# Fitting a nanobody to the Stress responsive A/B Barrel Domain

The surface this nanobody covers on the Stress responsive A/B Barrel Domain has two parts: a stretch of helices and the adjoining strands of a β-sheet. Together they present a mixture of nonpolar, polar and charged side chains.

Target sequence: MIKHIVMWTLKEKAEGASKKENIAKMKAMLESLEDKIEEIKAFEVGVNYNDSKAAHDLLLYSEFEDKDALARYQVHPDHVKVAEFVRAVTEDRAVVDYQL

Starting nanobody: EVQLLESGGGEVQPGGSLRLSCAASGFTVEDYAMSWYRQAPGKQREWVSVIKTNGFTGYAESVKGRFTISRDNAKNTLYLQMSSLRAEDTAVYYCAKFEDDYDFYDIDYWGQGTLVTVKP

Modelled complex:
Amino acid sequence: MIKHIVMWTLKEKAEGASKKENIAKMKAMLESLEDKIEEIKAFEVGVNYNDSKAAHDLLLYSEFEDKDALARYQVHPDHVKVAEFVRAVTEDRAVVDYQL
Amino acid sequence: EVQLLESGGGEVQPGGSLRLSCAASGFTVEDYAMSWYRQAPGKQREWVSVIKTNGFTGYAESVKGRFTISRDNAKNTLYLQMSSLRAEDTAVYYCAKFEDDYDFYDIDYWGQGTLVTVKP
């Protein structure tokens, strides 16, 4: 089982909307993928509540059967659409991929 | 100093084949996710295919089984082998470089495009 974890910080303003509005939109768009992409075995989107120096704004926790499933998810047409919006509204990202 | 130069476009009959090339300079193609996009007249640019740094590939449903993305690391070149071409494949095809591997990273460079015309 591959664990795929992504954290983002969002731009203060992008796509004609505020950071707060874009966090809500991004969360909804990410969550919509779970029903569309069979490779997703677990999927959780969290909005950060505790502001600090190291804090990011939003987290994705996801699980996939193997590296091939993760790759198929990443190139899935619905993921591509969501990724285009995510890139437009975010300024930084951090990624951890692991398996136990 | 980064450049992406597409070639290999042209006119072809339905059912025909073409091989598109994207010669890259200023970076090493195997270190980044690379993709093909296309834009038909009056339509939005759409994703066609991607190759990740580890060699995994993905395809849009409309081209799956007909197109093959590949790279030649010695020539620093990305390819798109297109077969069983249809009229709806008519578009300008673009090579794209991601800023890192594929995920939520941005495309930081685009080629100028090469025209593929499939005669009806």
């Amino acid at each position: 089982m591959i664990k795929h974890i992504v954290m983002w910080t969002l731009k203060e303003k992008a796509e004609g909307a505020s950071k707060k509005e874009n966090i809500a939109k991004m969360k909804a768009m990410l969550e919509s993928l779970e029903d569309k992409i069979e490779e997703i075995k677990a999927f959780e989107v969290g909005v950060n509540y505790n502001d600090s120096k190291a804090a990011h704004d939003l987290l994705l926790y996801s699980e996939f059967e193997d590296k091939d499933a993760l790759a198929r998810y990443q190139v899935h047409p619905d993921h591509v659409k969501v990724a285009e919006f995510v890139r437009a509204v975010t300024e930084d990202r951090a990624v951890v991929d692991y398996q136990l | 100093e980064v450049q992406l130069l597409e070639s290999g476009g042209g006119e072809v009959q339905p059912g025909g084949s073409l091989r598109l090339s994207c010669a890259a300079s200023g970076f090493t193609v195997e270190d980044y996710a690379m993709s093909w996009y296309r834009q038909a007249p009056g339509k939005q640019r759409e994703w066609v295919s991607v190759i990740k740094t580890n060699g995994f590939t993905g395809y849009a449903e409309s081209v799956k089984g007909r197109f093959t993305i590949s790279r030649d690391n010695a020539k620093n070149t990305l390819y798109l082998q297109m077969s069983s071409l249809r009229a709806e494949d008519t578009a300008v095809y673009y090579c794209a470089k991601f800023e890192d591997d594929y995920d939520f990273y941005d495309i930081d460079y685009w080629g100028q495009g090469t025209l593929v015309t499939v005669k009806p």

Residues are numbered sequentially along each chain, not by an antibody convention. All structures and outcomes here are computed predictions, judged at the interface, rather than measurements.

Initially, the binder's framework residue W47 rests on target P77 and V80, while its CDR2 loop meets target D68, A71, Q74 and V75. In CDR3, F104 reaches among target V6, W8, L30, L60, H79, A83 and V86, and its neighbors engage target H4, Q74, R87 and R93.

Each candidate carries mutations in the binder and is compared with the parent, the best design so far.

## CDR2 and CDR3 along the helices

The candidate G58Y+F104I scores below the starting design. It puts a large ring where CDR2's glycine grazes target V75, and removes the CDR3 ring from its largely nonpolar surroundings. No reliable pose emerges, so crowding at 58 and lost packing at 104 are both possible causes. The parent stays.

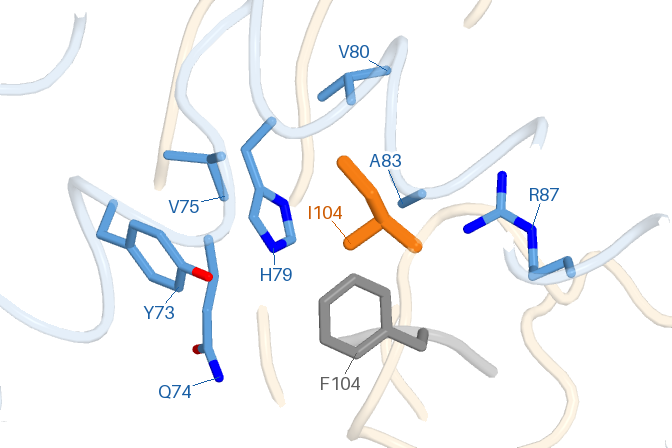
F104I overlaid on the parent's pose near target H79, V80 and A83, with the old side chain gray, the new one orange and target residues blue. Only one of the repeated predictions is pictured each time, with dashes for its possible hydrogen bonds; only those that persist from model to model count as bonds in the text.

K52L comes out ahead in the prediction and is carried forward. In CDR2, lysine lies against target A71 and Q74 and hydrogen-bonds to the latter; leucine instead contacts A71 and V75. A nonpolar side chain plausibly suits this patch better than a charged one. CDR3 may contribute too, as binder Y102 gains a hydrogen bond to target D97 and binder D103 a salt bridge to target R93.

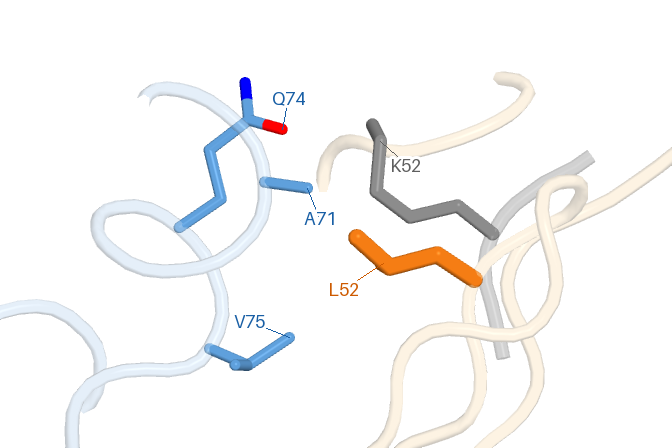
K52L beside target A71, Q74 and V75.

I107E is expected to hurt and is dropped. This CDR3 isoleucine leans on target R87, whereas glutamate finds no lasting partner despite its complementary charge. The hydrogen bond from binder Y37 to R87 also disappears, along with the packing of binder L52 on target A71 and binder Y105 on target R93. A nearby arginine does not guarantee a salt bridge.

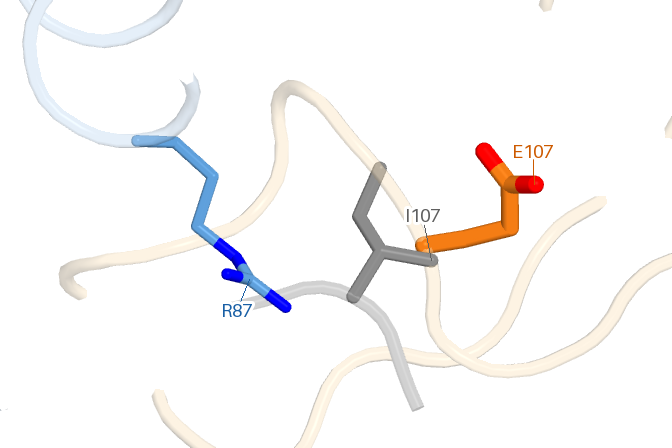
I107E beside target R87.

Y59I+Y105F scores level with the parent, which is retained. Either residue at CDR2 position 59 only brushes target P77. In this parent, binder Y105 hydrogen-bonds to target H79 and contacts A83, V86 and R93. Phenylalanine, lacking the hydroxyl, lies against target H79, A83 and R93 and makes a backbone hydrogen bond to R87. The hydroxyl thus seems dispensable here, even though binder D100 and Y102 also lose polar links to target R93 and D97, respectively.

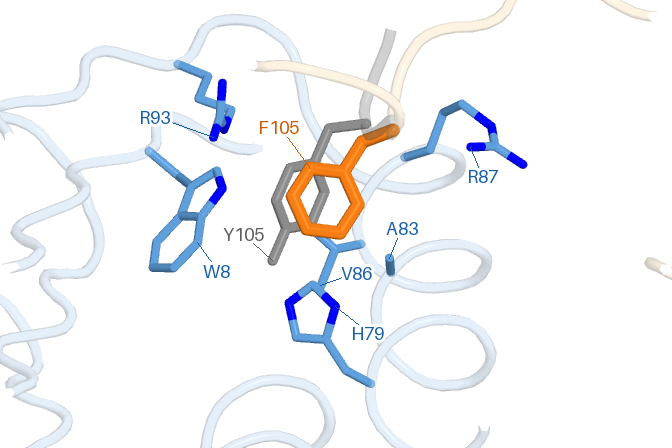
Y105F among target W8, H79, A83, V86, R87 and R93.

F56V+F98Y+E99A+F104L is predicted to stabilize the complex and becomes the parent. In CDR2, valine trades phenylalanine's contacts with target D68, A71 and R72 for the nonpolar pair A71 and V75. In CDR3, neither Y98 nor A99 holds a steady contact. F104, which by now rests on target Q74 and bonds through the backbone to R87, gives way to a leucine that only skims the surface. Binder Y37 also loses its bond to target R87. A better match at 56 could explain the gain, but no mutation is isolated.

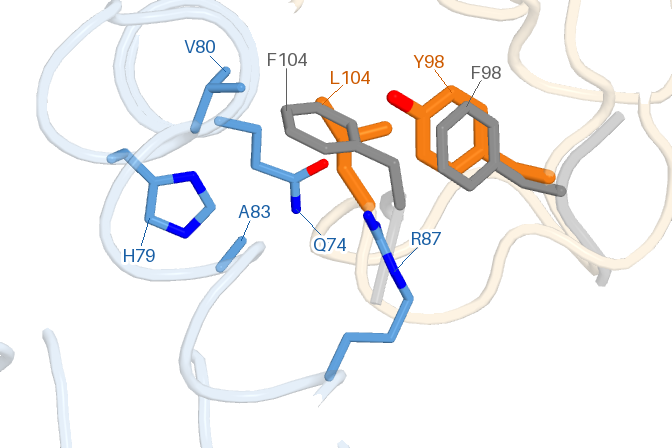
F104L and F98Y near target Q74, H79, V80, A83 and R87.

L52F+Y59V+L104F+Y105L falls far behind in the prediction and is discarded. It enlarges the residue facing target A71 and V75, alters the lightly engaged positions 59 and 104, and removes the ring lying against target W8, A83, V86 and R93. The changes at 52 and 105 are natural suspects, but without a dependable pose the cause remains open.

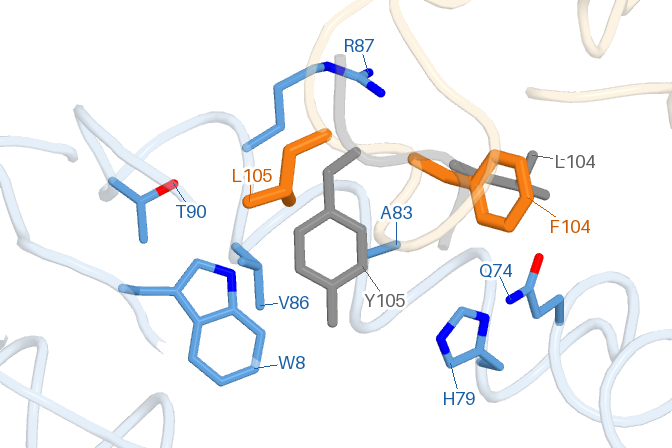
Y105L and L104F overlaid on the parent's pose near target W8, Q74, A83, V86 and R87.

V56I+Y59H+L104K+D106N scores far below the parent. Of the residues replaced, only V56 sits firmly on the target, at A71 and V75. Binder L104 and D106 both graze target R87, so adding a positive charge and removing a negative one there might repel the arginine. The new arrangement is too uncertain to confirm this.

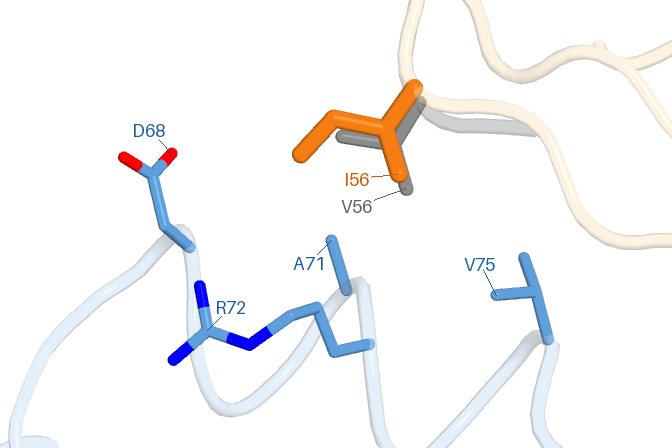
V56I beside target D68, A71, R72 and V75.

L52Y alone is predicted to destabilize the complex greatly. Leucine touches both target A71 and V75, while tyrosine keeps only A71. The patch probably accommodates a compact aliphatic group better than a long ring with a polar tip, consistent with leucine's earlier advantage over lysine. L52 stays.

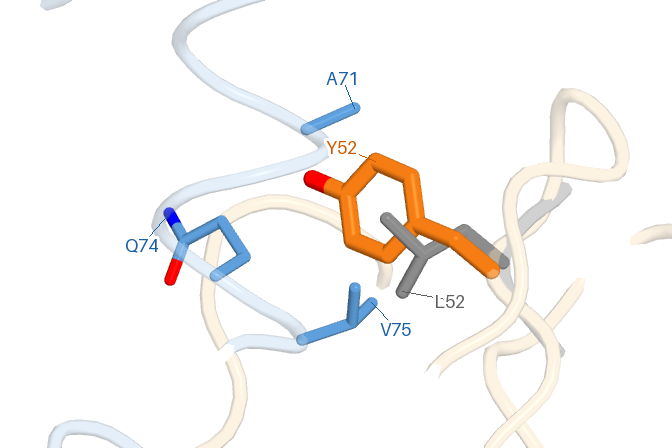
L52Y beside target A71, Q74 and V75.

G58I+Y105N is expected to hurt badly, and the binder cannot be placed with confidence. Isoleucine adds branched bulk close to target V75, while the small, polar asparagine offers little to replace tyrosine's packing on target W8, A83, V86 and R93. Either change could be responsible, and neither is kept.

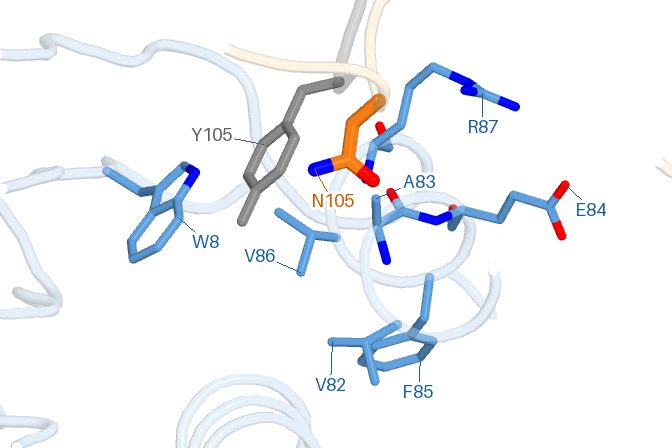
Y105N overlaid on the parent's pose near target W8, A83, V86 and R87.

## The rim and the patch around target V75

D101P leaves the prediction essentially unchanged and is not adopted. Neither aspartate nor proline at this CDR3 position engages the target steadily. Proline restricts the backbone, and binder L104 gains packing on target Q74, but no net benefit follows.

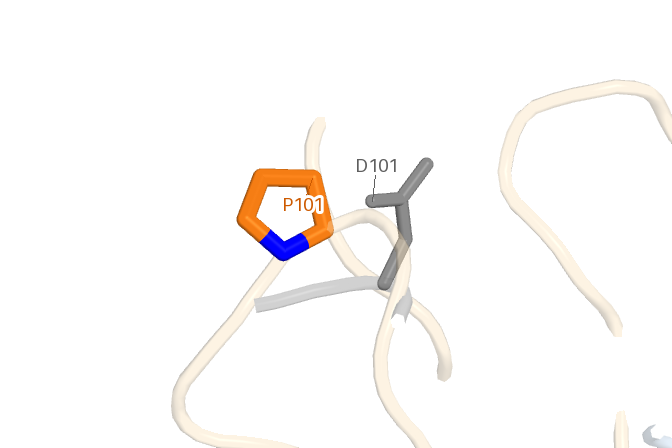
D101P, with no target residue near enough to be drawn.

T28L+D106E scores above the parent, and both mutations are carried forward. Position 28, in CDR1, has no stable target contact before or after. At CDR3 position 106, glutamate keeps the negative charge and adds reach, yet still only brushes target R87. The contacts do not explain this gain.

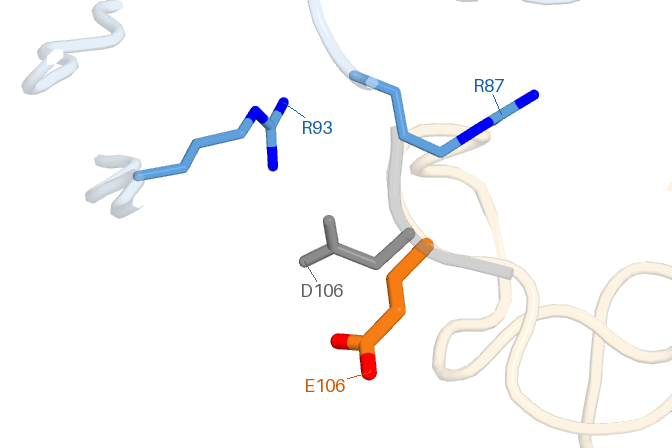
D106E near target R87 and R93.

With V50M, the design comes out behind, so valine stays. Both side chains at this CDR2 position rest on target V75. Methionine gains no new partner, and its longer, more flexible chain may cost more to hold in place.

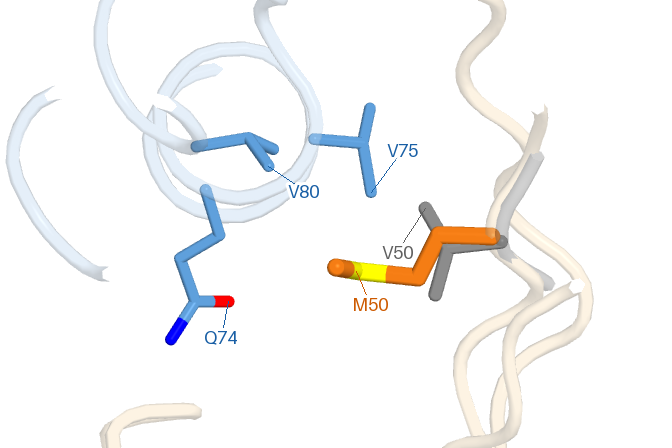
V50M beside target Q74, V75 and V80.

## Around target R87 and the flank of CDR2

T57Y+Y105K is predicted to destabilize the complex severely. In the parent, binder T57 just reaches target V75, while Y105 lies against target V86, R87 and R93, with a hydrogen bond to T90 and a backbone hydrogen bond to R87. Lysine would bring positive charge between those arginines. That is a plausible penalty, but there is no trustworthy pose, and the added bulk at 57 may also matter.

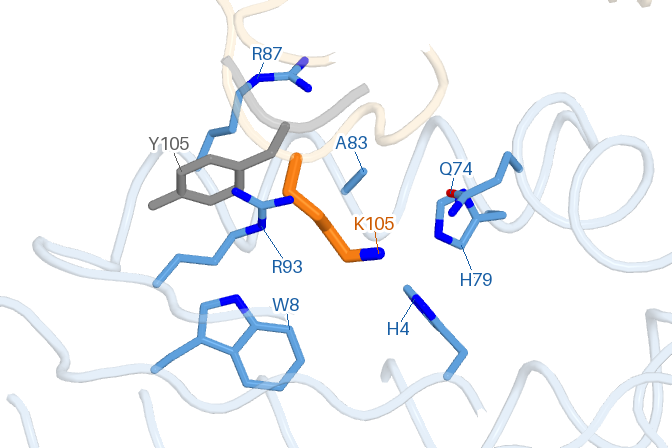
Y105K with target W8, H79, A83, R87 and R93.

Y105V, made on its own, scores below the parent. Valine preserves the backbone bond to target R87 and the packing on R87 and R93, but loses target V86 and the bond to T90. The backbone interaction is apparently not enough without the reach of a large side chain.

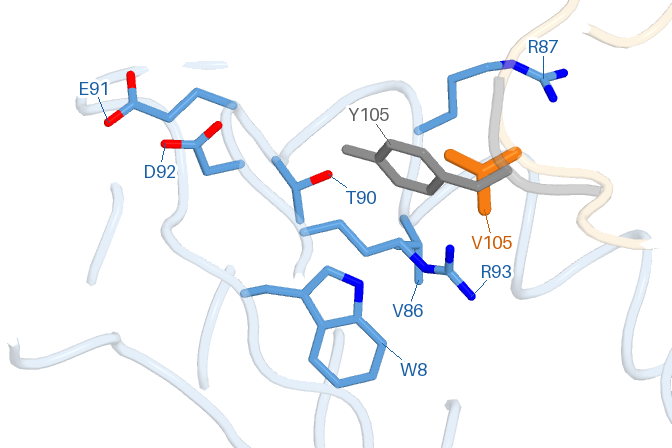
Y105V among target W8, V86, R87, T90 and R93.

V56M+T57I+G58V+I107Q comes out far behind, with no well-defined pose. Consecutive CDR2 residues all grow beside target V75, and a polar glutamine replaces the isoleucine near target R87. Crowding against the helix is a reasonable guess. Like the earlier replacements of G58, however, this one comes with other mutations, so the need for glycine is unproven.

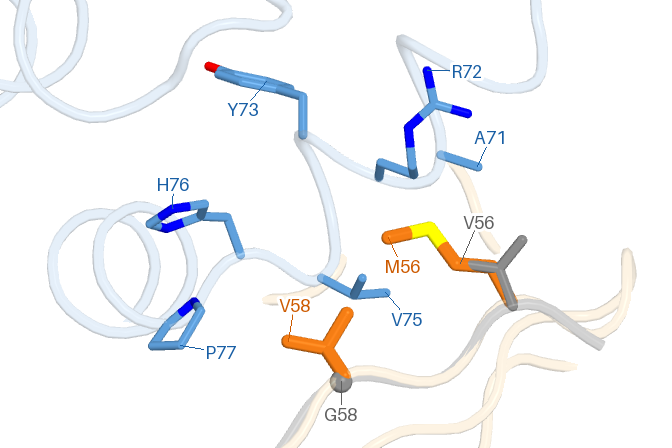
V56M and G58V overlaid on the parent's pose near target A71, R72, V75 and P77.

I107W is expected to hurt. The parent's isoleucine now only grazes target R87, whereas tryptophan packs against it, and binder V56 gains contact with target R72. These added contacts do not account for the loss. Perhaps the bulky ring strains the loop; in any case, isoleucine is retained.

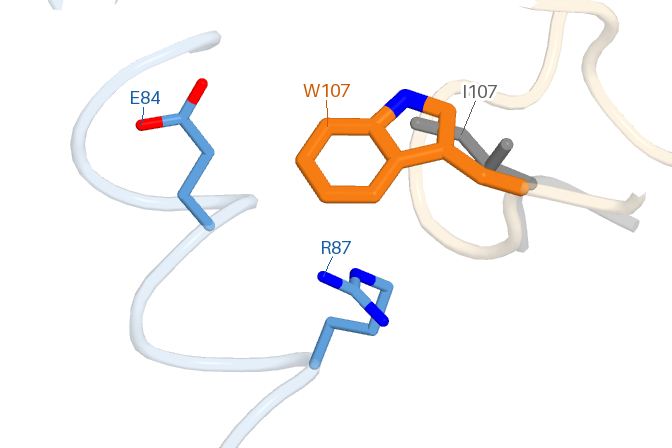
I107W beside target E84 and R87.

## CDR3 against the strands

Y105D ends up behind the parent in the prediction. Aspartate forms a hydrogen bond to target W8 and a salt bridge to R93, and contacts A83, V86, R87 and R93. It loses tyrosine's bond to target T90 and the backbone bond to R87. The new polar links may not repay those losses and the cost of stripping water from a charge in a partly nonpolar site. Y105 stays.

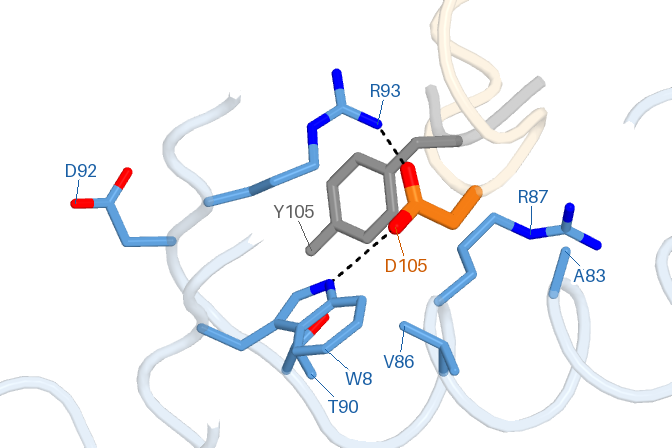
Y105D among target W8, A83, V86, R87, T90 and R93.

T53A+D103Y is expected to help, and the pair is kept. Position 53, in CDR2, has no steady target contact either way. At 103, tyrosine gives up aspartate's salt bridge to target R93, but lies against target H4, Q74 and V95 and hydrogen-bonds to D97. Binder Y102 gains packing on target Q74 and a bond to the backbone of A71, while binder L52 and Y105 lose target A71 and V86, respectively. A ring spanning helix and sheet is the likelier source of the gain, though neither mutation is tested alone.

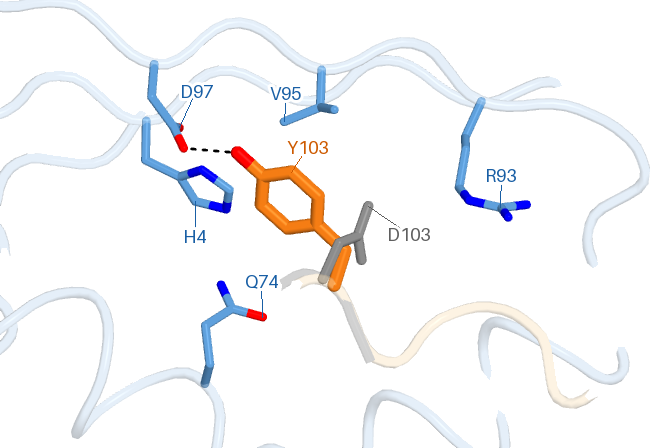
D103Y among target H4, Q74, R93, V95 and D97.

## The whole interface

The best design carries T28L+K52L+T53A+F56V+F98Y+E99A+D103Y+F104L+D106E. It scores far above the start, and its interface is predicted with confidence.

Final nanobody: EVQLLESGGGEVQPGGSLRLSCAASGFLVEDYAMSWYRQAPGKQREWVSVILANGVTGYAESVKGRFTISRDNAKNTLYLQMSSLRAEDTAVYYCAKYADDYYLYEIDYWGQGTLVTVKP

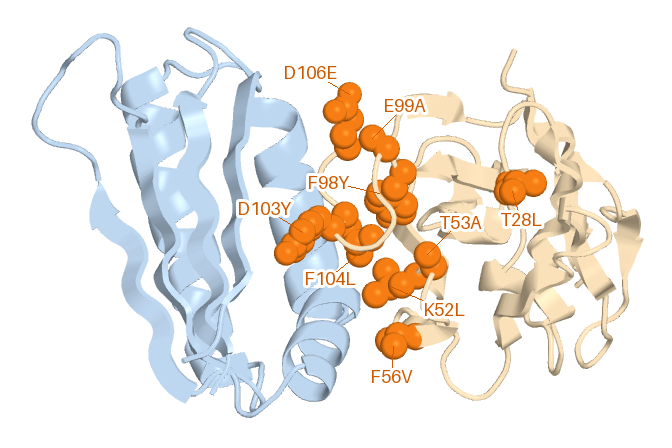
The final complex, with the target pale blue, the binder pale orange and side chains that differ from the start as orange spheres.

On the helices, the predictions favor compact nonpolar side chains around target A71 and V75, supplied by binder V50, L52 and V56. The framework extends this surface, with binder W47 on target P77 and V80, and binder Y37 hydrogen-bonded to target E84.

In CDR3, they favor aromatic residues. Binder Y102 lies on target A71 and Q74, Y103 reaches target H4, V95 and D97, and Y105 rests on target R93. At 105, phenylalanine appears tolerated, while valine and aspartate score lower. Target R87 is met by a backbone hydrogen bond from binder L104 and by the medium-sized, nonpolar I107.

The predictions argue against methionine at binder position 50, lysine or tyrosine at 52, glutamate or tryptophan at 107, and removal of the ring at 105. More tentatively, they disfavor added bulk at 57 and 58, and positive charge near target R87 and R93. A new salt bridge or a larger side chain is not by itself expected to strengthen binding; its size and polarity must also suit the site.